Engineer: The target is a VOC domain-containing protein from Actinomycetes.

Target sequence: MDVTRVLMVAPVRDIDIAVAWYERLLGRPADRRPMASLADWHLTASGWLQVFEDPAHAGSTLLNLEVPSLDEALSEVAERGLTAGPVQTGGVRTRFAALEDPDGNRVTLLENPVA

Starting antibody Fv, numbered sequentially along each chain: VH: EVKLEESGGGLVQPGGSMKLSCAASGFKFRPAPFDWVRQSPEKGLEWVAEITPGTDSSAIHYAESVKGRFTVSRDDSKSSVYLQMNSLRAEDTGIYYCSGLLSFYWGQGTLVTVSA VL: QVVLTQSPGIMSASPGEKVTITCSASSSVSSVYWFQQKPGTSPKLWIYSTSQLVSGVPARFRGSGSGTSYSLTISRMEAEDAATYYCQQYYYGKLTFGGGTKLEIK

Here is the predicted structure of the unmutated complex.
């Protein structure tokens, strides 16, 4: 099996509310809306975020986004009206903070030290 | 069906207190952000306060004009948001709306009149 | 705090006319929302994220802009479009609204 891309999916109840929220998270509109019920952000060449209207599974996903600077990312999302939880430190000095979208999908922003 | 329903408005004297409620239904309450917005003929639409859920506690912000006098809170067990208004002034008169889910939904509003 | 200035404050348009309402921000913002409000009712979100029509909003409506300059356009005015329109922006824990534009039908 040759895998060319990994897609993270956030199932949501209402695609328009979710698109508005993820635009605030990421600081830019979706790259594509392939269907009325689906929106894509092409975060890296091989890592995409999809937001999918699926009321039965809304809020069921945990998403991790590694960023180069957690403090800068938190400042940016705060400027766009989002609120993260407290910064925590994990093993090997990983720093992270979580947000929840309106359906309860957890988005964790994390910063790893460079070895 | 998403519904937001404000209650608790009425007539109050300057310096008095009043508590508004917003009952929410038709969506998962706990992760949802809410705002209070008021409207008057003189000032139009004016944001009053926000309450956005966090992992440990909610993030709360107030308009400068109400800071120190108003307190927003939420009760997840009742799916409700509240606005406690103290030291009321004539300029606080208006229709108070509960707005949720990034302004996609608004209640019908509740009228607050501050008059001697 | 970001101040939103709408122009004009009041305007009239005949059926079929193109209508443009502007919203200027005192400093750069990420996007704006637009609300329609008719007398005796609460505001309704009409356009979100600058240009995205809320489901059920007629295709004759268009939102555009960036930075400090935003607009709502109606390609052909209809009687049901008579309402007050507000712009709103979301910036670091603060919502701010424009002063409104009352659009009347001639």
């Amino acid at each position: 099996m040759d895998v060319t891309r990994v897609l993270m999916v956030a199932p949501v109840r209402d695609i328009d509310i979710a698109v508005a929220w993820y635009e605030r998270l990421l600081g830019r509109p979706a790259d594509r809306r392939p269907m009325a019920s689906l929106a894509d952000w092409h975060l890296t060449a091989s890592g995409w975020l999809q937001v999918f209207e699926d009321p039965a599974h809304a809020g069921s996903t945990l998403l991790n986004l590694e960023v180069p600077s957690l403090d800068e990312a938190l400042s940016e999302v705060a400027e766009r009206g989002l609120t993260a939880g407290p910064v925590q430190t994990g093993g090997v000095r990983t720093r992270f903070a979580a947000l929840e979208d309106p359906d309860g999908n957890r988005v964790t922003l994390l910063e790893n030290p460079v070895a | 069906e998403v519904k937001l329903e404000e209650s608790g408005g009425g007539l109050v004297q300057p310096g008095g207190s009043m508590k508004l409620s917003c009952a929410a239904s038709g969506f998962k309450f706990r992760p949802a952000p809410f705002d209070w917005v008021r409207q008057s003929p003189e000032k139009g639409l004016e944001w009053v306060a926000e309450i956005t859920p966090g992992t440990d506690s909610s993030a709360i912000h107030y308009a400068e004009s109400v800071k120190g006098r108003f307190t927003v809170s939420r009760d997840d067990s009742k799916s409700s948001v509240y606005l406690q208004m103290n030291s009321l002034r004539a300029e606080d008169t208006g229709i108070y709306y509960c707005s949720g889910l990034l302004s996609f939904y608004w209640g019908q509003g509740t009228l607050v009149t501050v008059s001697a | 705090q970001v101040v939103l200035t709408q122009s004009p404050g009041i305007m009239s348009a005949s059926p079929g006319e193109k209508v443009t309402i502007t919203c200027s921000a005192s400093s750069s913002v990420s996007s704006v929302y637009w609300f329609q409000q008719k007398p005796g009712t609460s505001p309704k979100l009409w356009i979100y994220s600058t240009s995205q029509l809320v489901s059920g909003v007629p295709a004759r409506f268009r939102g555009s802009g960036s930075g400090t300059s935003y607009s709502l356009t109606i390609s052909r005015m209809e009687a049901e479009d008579a309402a007050t329109y507000y712009c709103q922006q979301y910036y670091y824990g603060k919502l701010t609204f424009g002063g409104g534009t009352k659009l009347e039908i001639k």

Analyst: All structures and binding effects here are model predictions, so experiments might show something different.

Engineer: True or false: VL Y92->K would boost affinity for the target.

Analyst: True, predicted affinity goes up, and this becomes the working design. In CDR-L3, lysine keeps tyrosine's packing and backbone-to-backbone hydrogen bond with target E79, and its positive charge plausibly suits that acidic neighbour. VL Y90 also gains packing against target R80 and a hydrogen bond to the backbone of target G81.

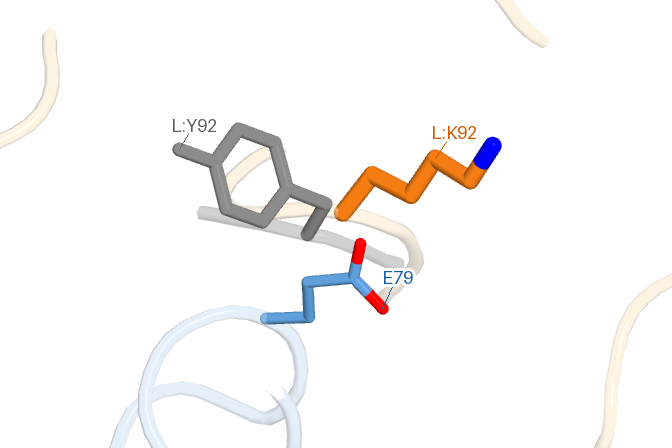
VL Y92->K beside target E79, with the old binder laid onto the new pose, the old side chain gray, the new one orange and the target blue. Dashes in these pictures mark polar contacts in a single prediction; some don't hold up in repeat predictions, and the text doesn't count them.

Engineer: Relative to the working design, is VL L95->Y a tighter or a looser binder?

Analyst: Neither; computed affinity is about the same, so leucine stays. It has no steady target contact from its place in CDR-L3, whereas tyrosine hydrogen-bonds to target R24. The new bond may only repay the cost of taking polar groups out of water.

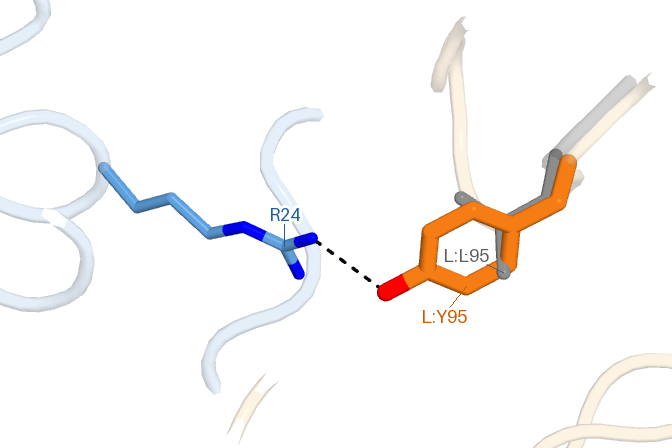
VL L95->Y with target R24.

Engineer: Is the interaction likely to be reinforced by VH F34->M?

Analyst: No, it is predicted to be left as is, and we keep phenylalanine. Neither hydrophobic side chain at this CDR-H1 position makes lasting contact with the target.

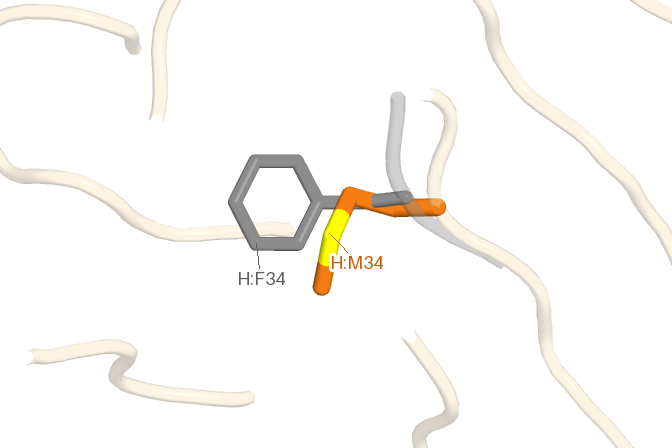
VH F34->M, with no target residue near enough to draw.

Engineer: True or false: VH P31->V + VL Q52->N would outperform the working design.

Analyst: False, it is predicted to underperform and is dropped. In CDR-H1, proline rests against target E100, D101 and P102, while valine keeps only E100 and P102. In CDR-L2, glutamine hydrogen-bonds to target R33, which the shorter asparagine hardly reaches. Either substitution could be responsible.

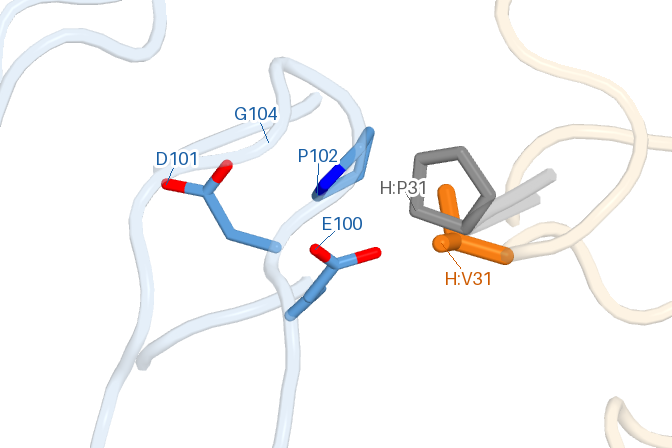
VH P31->V with target E100, D101, P102 and G104.

Engineer: Up, down or flat: binding after VH D56->N?

Analyst: Up, in the prediction, and asparagine joins the working design. The contacts don't explain it: the CDR-H2 aspartate only grazes target T83, and asparagine has no steady partner. Removing a negative charge may help against a target rich in acidic residues.

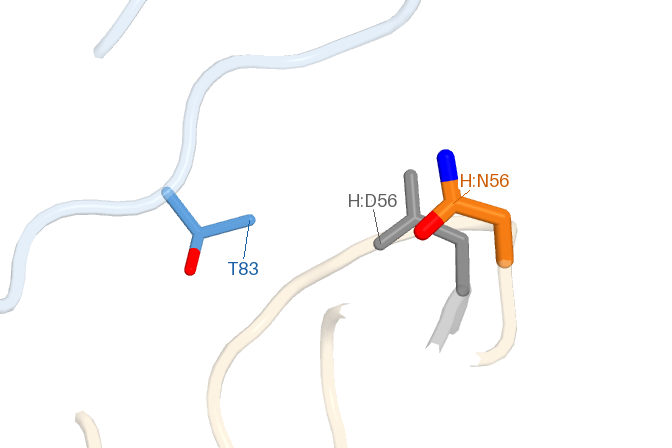
VH D56->N with target T83.

Engineer: Does VH P31->V + VH A32->V impair binding?

Analyst: Yes, modelled binding is impaired, so neither is kept. Here VH P31 lies against target E100, and valine touches target P102 as well. Neighbouring VH position 32 has no steady contact either way. Elsewhere, VH P53 gains a backbone hydrogen bond to target T83, while VH K28 loses its packing on target G104. Adjacent branched side chains might distort CDR-H1.

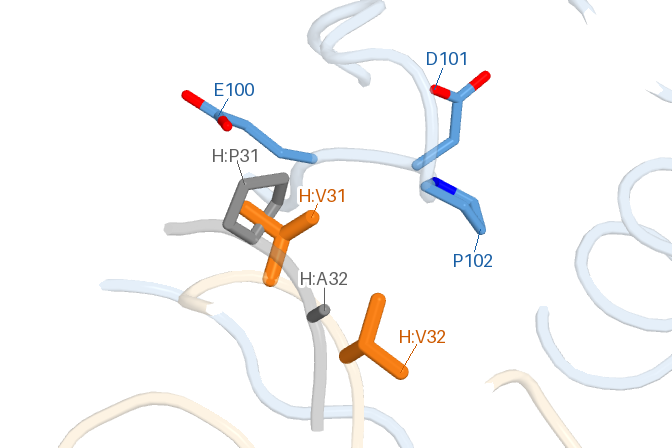
VH P31->V + VH A32->V with target E100, D101 and P102.

Engineer: True or false: VH P31->R + VL Y48->D would raise affinity.

Analyst: False; predicted affinity falls sharply, and the pair is discarded. The variant cannot be placed reliably on the target, so its contacts are unknown. Beforehand, VH P31 touches target E100, and the framework residue VL Y48 hydrogen-bonds to target D16 while lying against D16, V19 and A20. Aspartate would remove that aromatic surface and could repel target D16, though this step cannot separate its effect from arginine's.

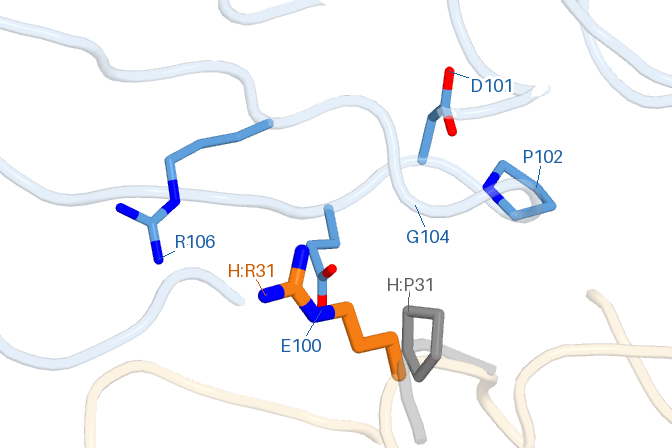
VH P31->R, laid onto the earlier design's pose, with target E100, D101, P102, G104 and R106.

Engineer: Does VL Y91->N bind more tightly or more loosely than the working design?

Analyst: Neither; expected affinity is about level, and tyrosine remains. Both residues merely brush target E79 from CDR-L3. VH K28 loses its packing against target G104, with no evident cost.

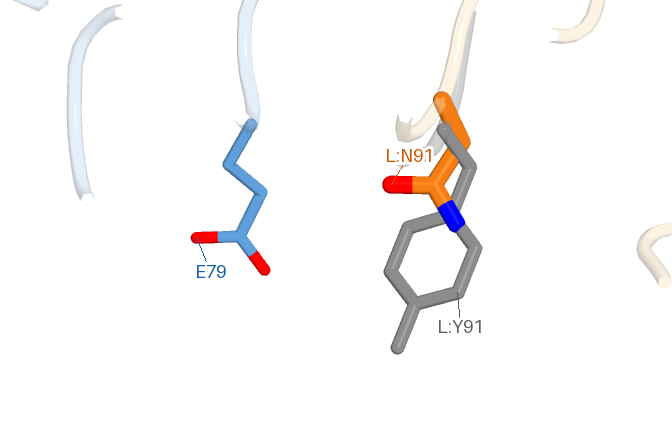
VL Y91->N with target E79.

Engineer: Is VH L101->F likely to reinforce the interaction?

Analyst: No, it is predicted to undermine it severely, so leucine stays. This CDR-H3 residue sits against I17 on a target helix. Phenylalanine keeps that contact and adds target P102, while VH P53 gains a backbone hydrogen bond to target T83. Those gains don't account for the drop. Perhaps the larger, rigid ring fits poorly between the target's helix and loop.

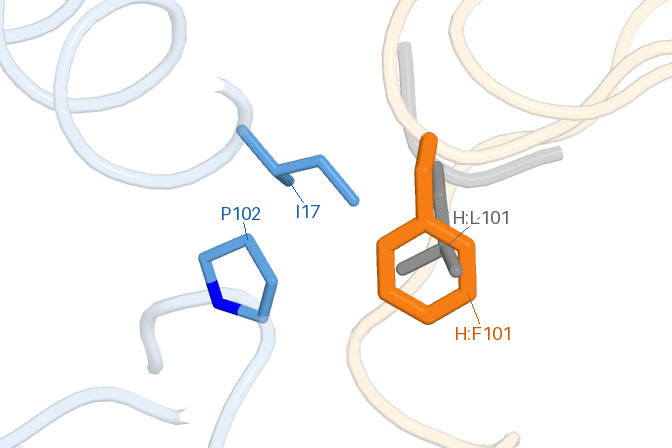
VH L101->F with target I17 and P102.

Engineer: True or false: VH P53->Y would bind better than the working design.

Analyst: False, the two roughly tie in the prediction, and proline is retained. It only skims target T83 from CDR-H2, and tyrosine does no more despite its size.

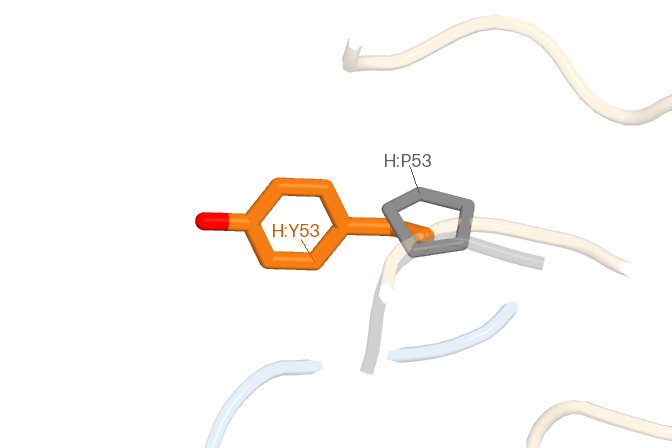
VH P53->Y, with no target residue close enough to show.

Engineer: Does binding go up, go down or stay flat after VH T55->I + VH F104->L?

Analyst: Down, by a large predicted margin, so both are rejected. VH T55 in CDR-H2 scarcely meets target P86, whereas VH F104 in CDR-H3 presses against target D16, I17 and A20. The variant has no trustworthy pose to compare. Losing the ring seems the likelier cause, but the pair alone cannot establish that.

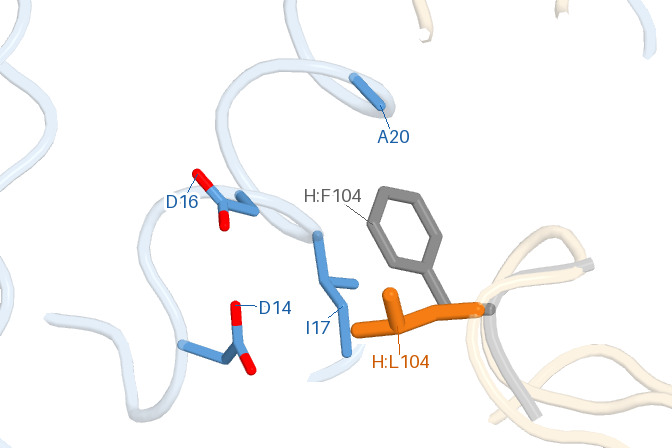
VH F104->L with target D14, D16, I17 and A20.

Engineer: Does VH P33->N + VL K94->R weaken binding?

Analyst: No, it improves predicted binding, and both enter the working design. VH P33 in CDR-H1 has no steady target contact, and asparagine just grazes target R24. At VL position 94 in CDR-L3, neither lysine nor arginine holds a contact. So little changes that the gain is unexplained. Altered loop shape is possible, and neither substitution can take the credit alone.

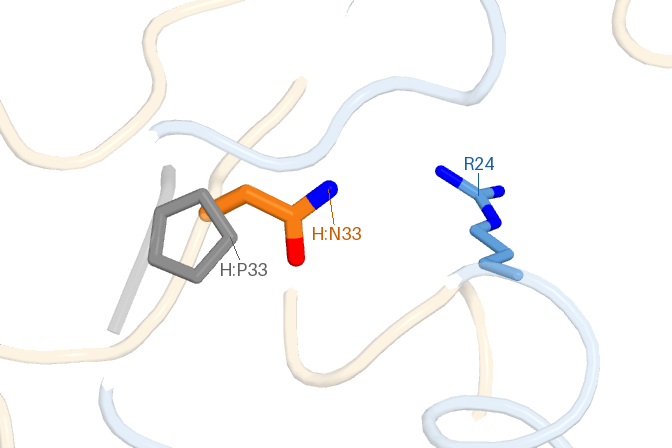
VH P33->N with target R24.

Engineer: True or false: VH P31->V + VH F34->M would boost affinity.

Analyst: False; computed affinity goes down, and the pair is set aside. Valine touches target E100 and P102 just as proline does, and VH position 34 still has no steady contact. However, VH T52 loses its hydrogen bond to target T83, suggesting that changes in CDR-H1 can disturb CDR-H2.

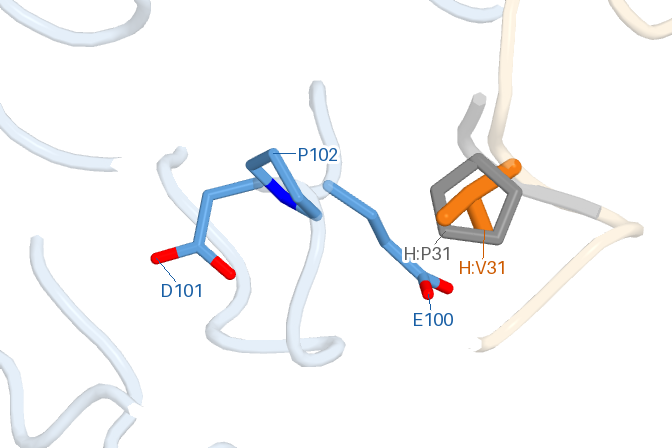
VH P31->V with target E100, D101 and P102.

Engineer: On the current working design, is VH P31->V + VL Q52->N tighter or looser?

Analyst: Looser again, as modelled, so it isn't carried forward. Packing against target E100 and P102 survives at VH position 31. The VL asparagine fails to keep glutamine's hydrogen bond to target R33, and VH K28 loses its salt bridge with target E100. Both polar losses may contribute.

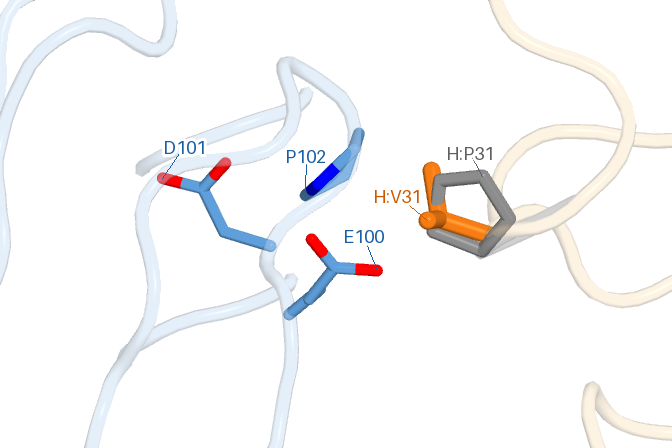
VH P31->V beside target E100, D101 and P102.

Engineer: Is VH F34->M alone likely to strengthen the interaction now?

Analyst: No, predicted binding is essentially unchanged, and phenylalanine stays. Once more, neither residue engages the target steadily. That points to valine as the likely liability in VH P31->V + VH F34->M.

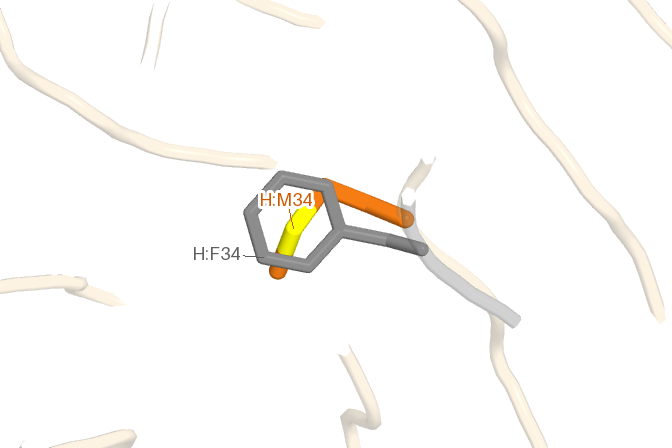
VH F34->M, without any target residue in drawing range.

Engineer: True or false: VH P31->V by itself would outperform the working design.

Analyst: False, it is expected to bind less well, so proline is kept. Both residues contact target E100 and P102, but with valine, VH K28 loses its salt bridge to target E100 and its packing against target G104. This step shows that valine alone is enough to hurt. Proline's ring restricts the backbone and may hold CDR-H1 in a useful shape, which would fit the poorer predictions for every variant replacing it.

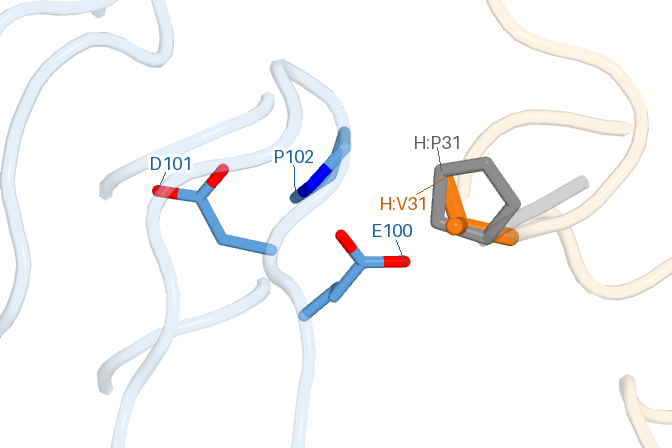
VH P31->V near target E100, D101 and P102.

Engineer: Up, down or flat after VH T55->S?

Analyst: Flat, by prediction, and threonine remains. Neither side chain has a steady target partner at this CDR-H2 position, so the lost methyl group seems to matter little.

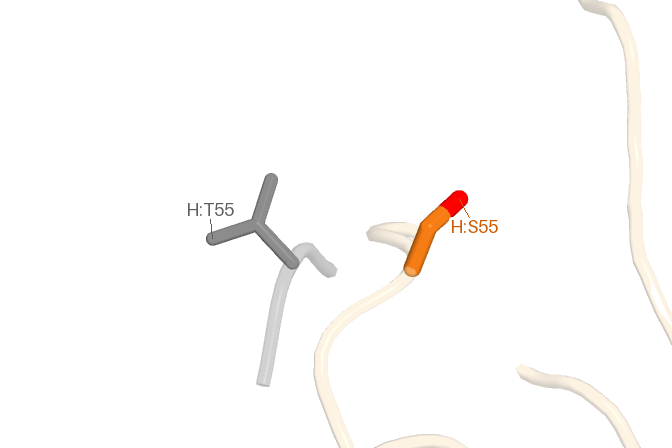
VH T55->S, with no target residue close enough to appear.

Engineer: Does VH F104->L on its own impair binding?

Analyst: Yes, predicted binding is badly impaired, and the substitution is rejected. Phenylalanine covers target D16, I17 and A20, while the leucine variant yields no reliable pose. This substitution could therefore account for the earlier loss alongside VH T55->I. Leucine is hydrophobic too, so the target helix appears to need the ring's broad, flat face or longer reach.

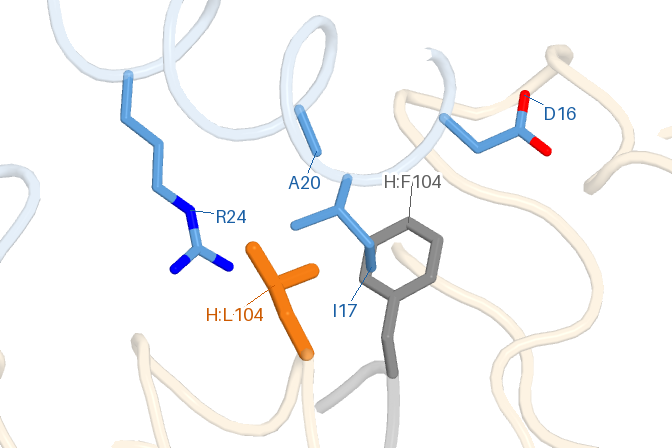
VH F104->L with target D16, I17, A20 and R24.

Engineer: Which design comes out best overall?

Analyst: The one carrying VH P33->N + VH D56->N + VL Y92->K + VL K94->R. It is predicted to bind far better than the start, with moderate confidence in its modelled interface.

Its sequence is: VH: EVKLEESGGGLVQPGGSMKLSCAASGFKFRPANFDWVRQSPEKGLEWVAEITPGTNSSAIHYAESVKGRFTVSRDDSKSSVYLQMNSLRAEDTGIYYCSGLLSFYWGQGTLVTVSA VL: QVVLTQSPGIMSASPGEKVTITCSASSSVSSVYWFQQKPGTSPKLWIYSTSQLVSGVPARFRGSGSGTSYSLTISRMEAEDAATYYCQQYYKGRLTFGGGTKLEIK

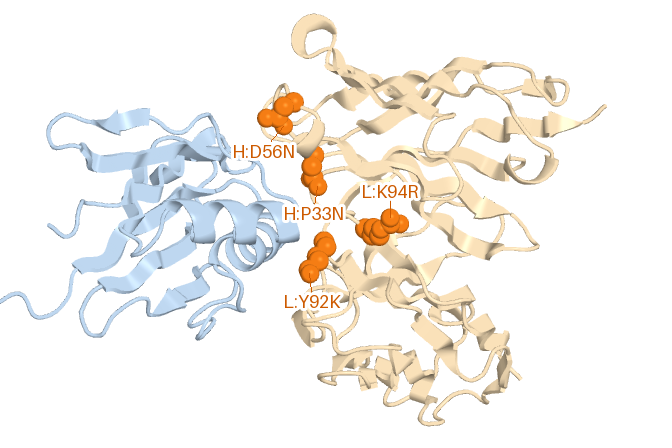
The whole final complex, with the target pale blue, the binder pale orange and the side chains that differ from the start as orange spheres.

Engineer: What does this target want from a binder?

Analyst: The predictions favor a closely fitted hydrophobic CDR-H3 against the target helix that carries D16 to R24. VH L101 and Y105 meet target I17, VH L102 meets target A20, W21 and R24, and VH F104 covers target D16, I17 and A20. Shape appears decisive: leucine is preferred at VH 101 and phenylalanine at VH 104.

Around that patch, the modelled interface is more polar. VL Y48 lies on the same helix and hydrogen-bonds to target D16 and R33, while VL S49, Q52 and S55 bond to target E23, R33 and D16, respectively. VH K28 and R30 form salt bridges with target E100, probably helped by proline at VH 31, and VH T52 bonds to target T83. VL Y90 rests against target R24, R80 and G81, and lysine beats tyrosine at VL 92, beside target E79. Many of these positions are never varied alone, so their individual worth is uncertain.

The predictions also favor neutral asparagine over aspartate at VH 56, and VH N33 with VL R94 as a pair. They argue against exchanging leucine and phenylalanine at VH 101 or 104, against valine at VH 31 and, less certainly, against an acid at VL 48. An added contact alone is no reason to expect tighter binding.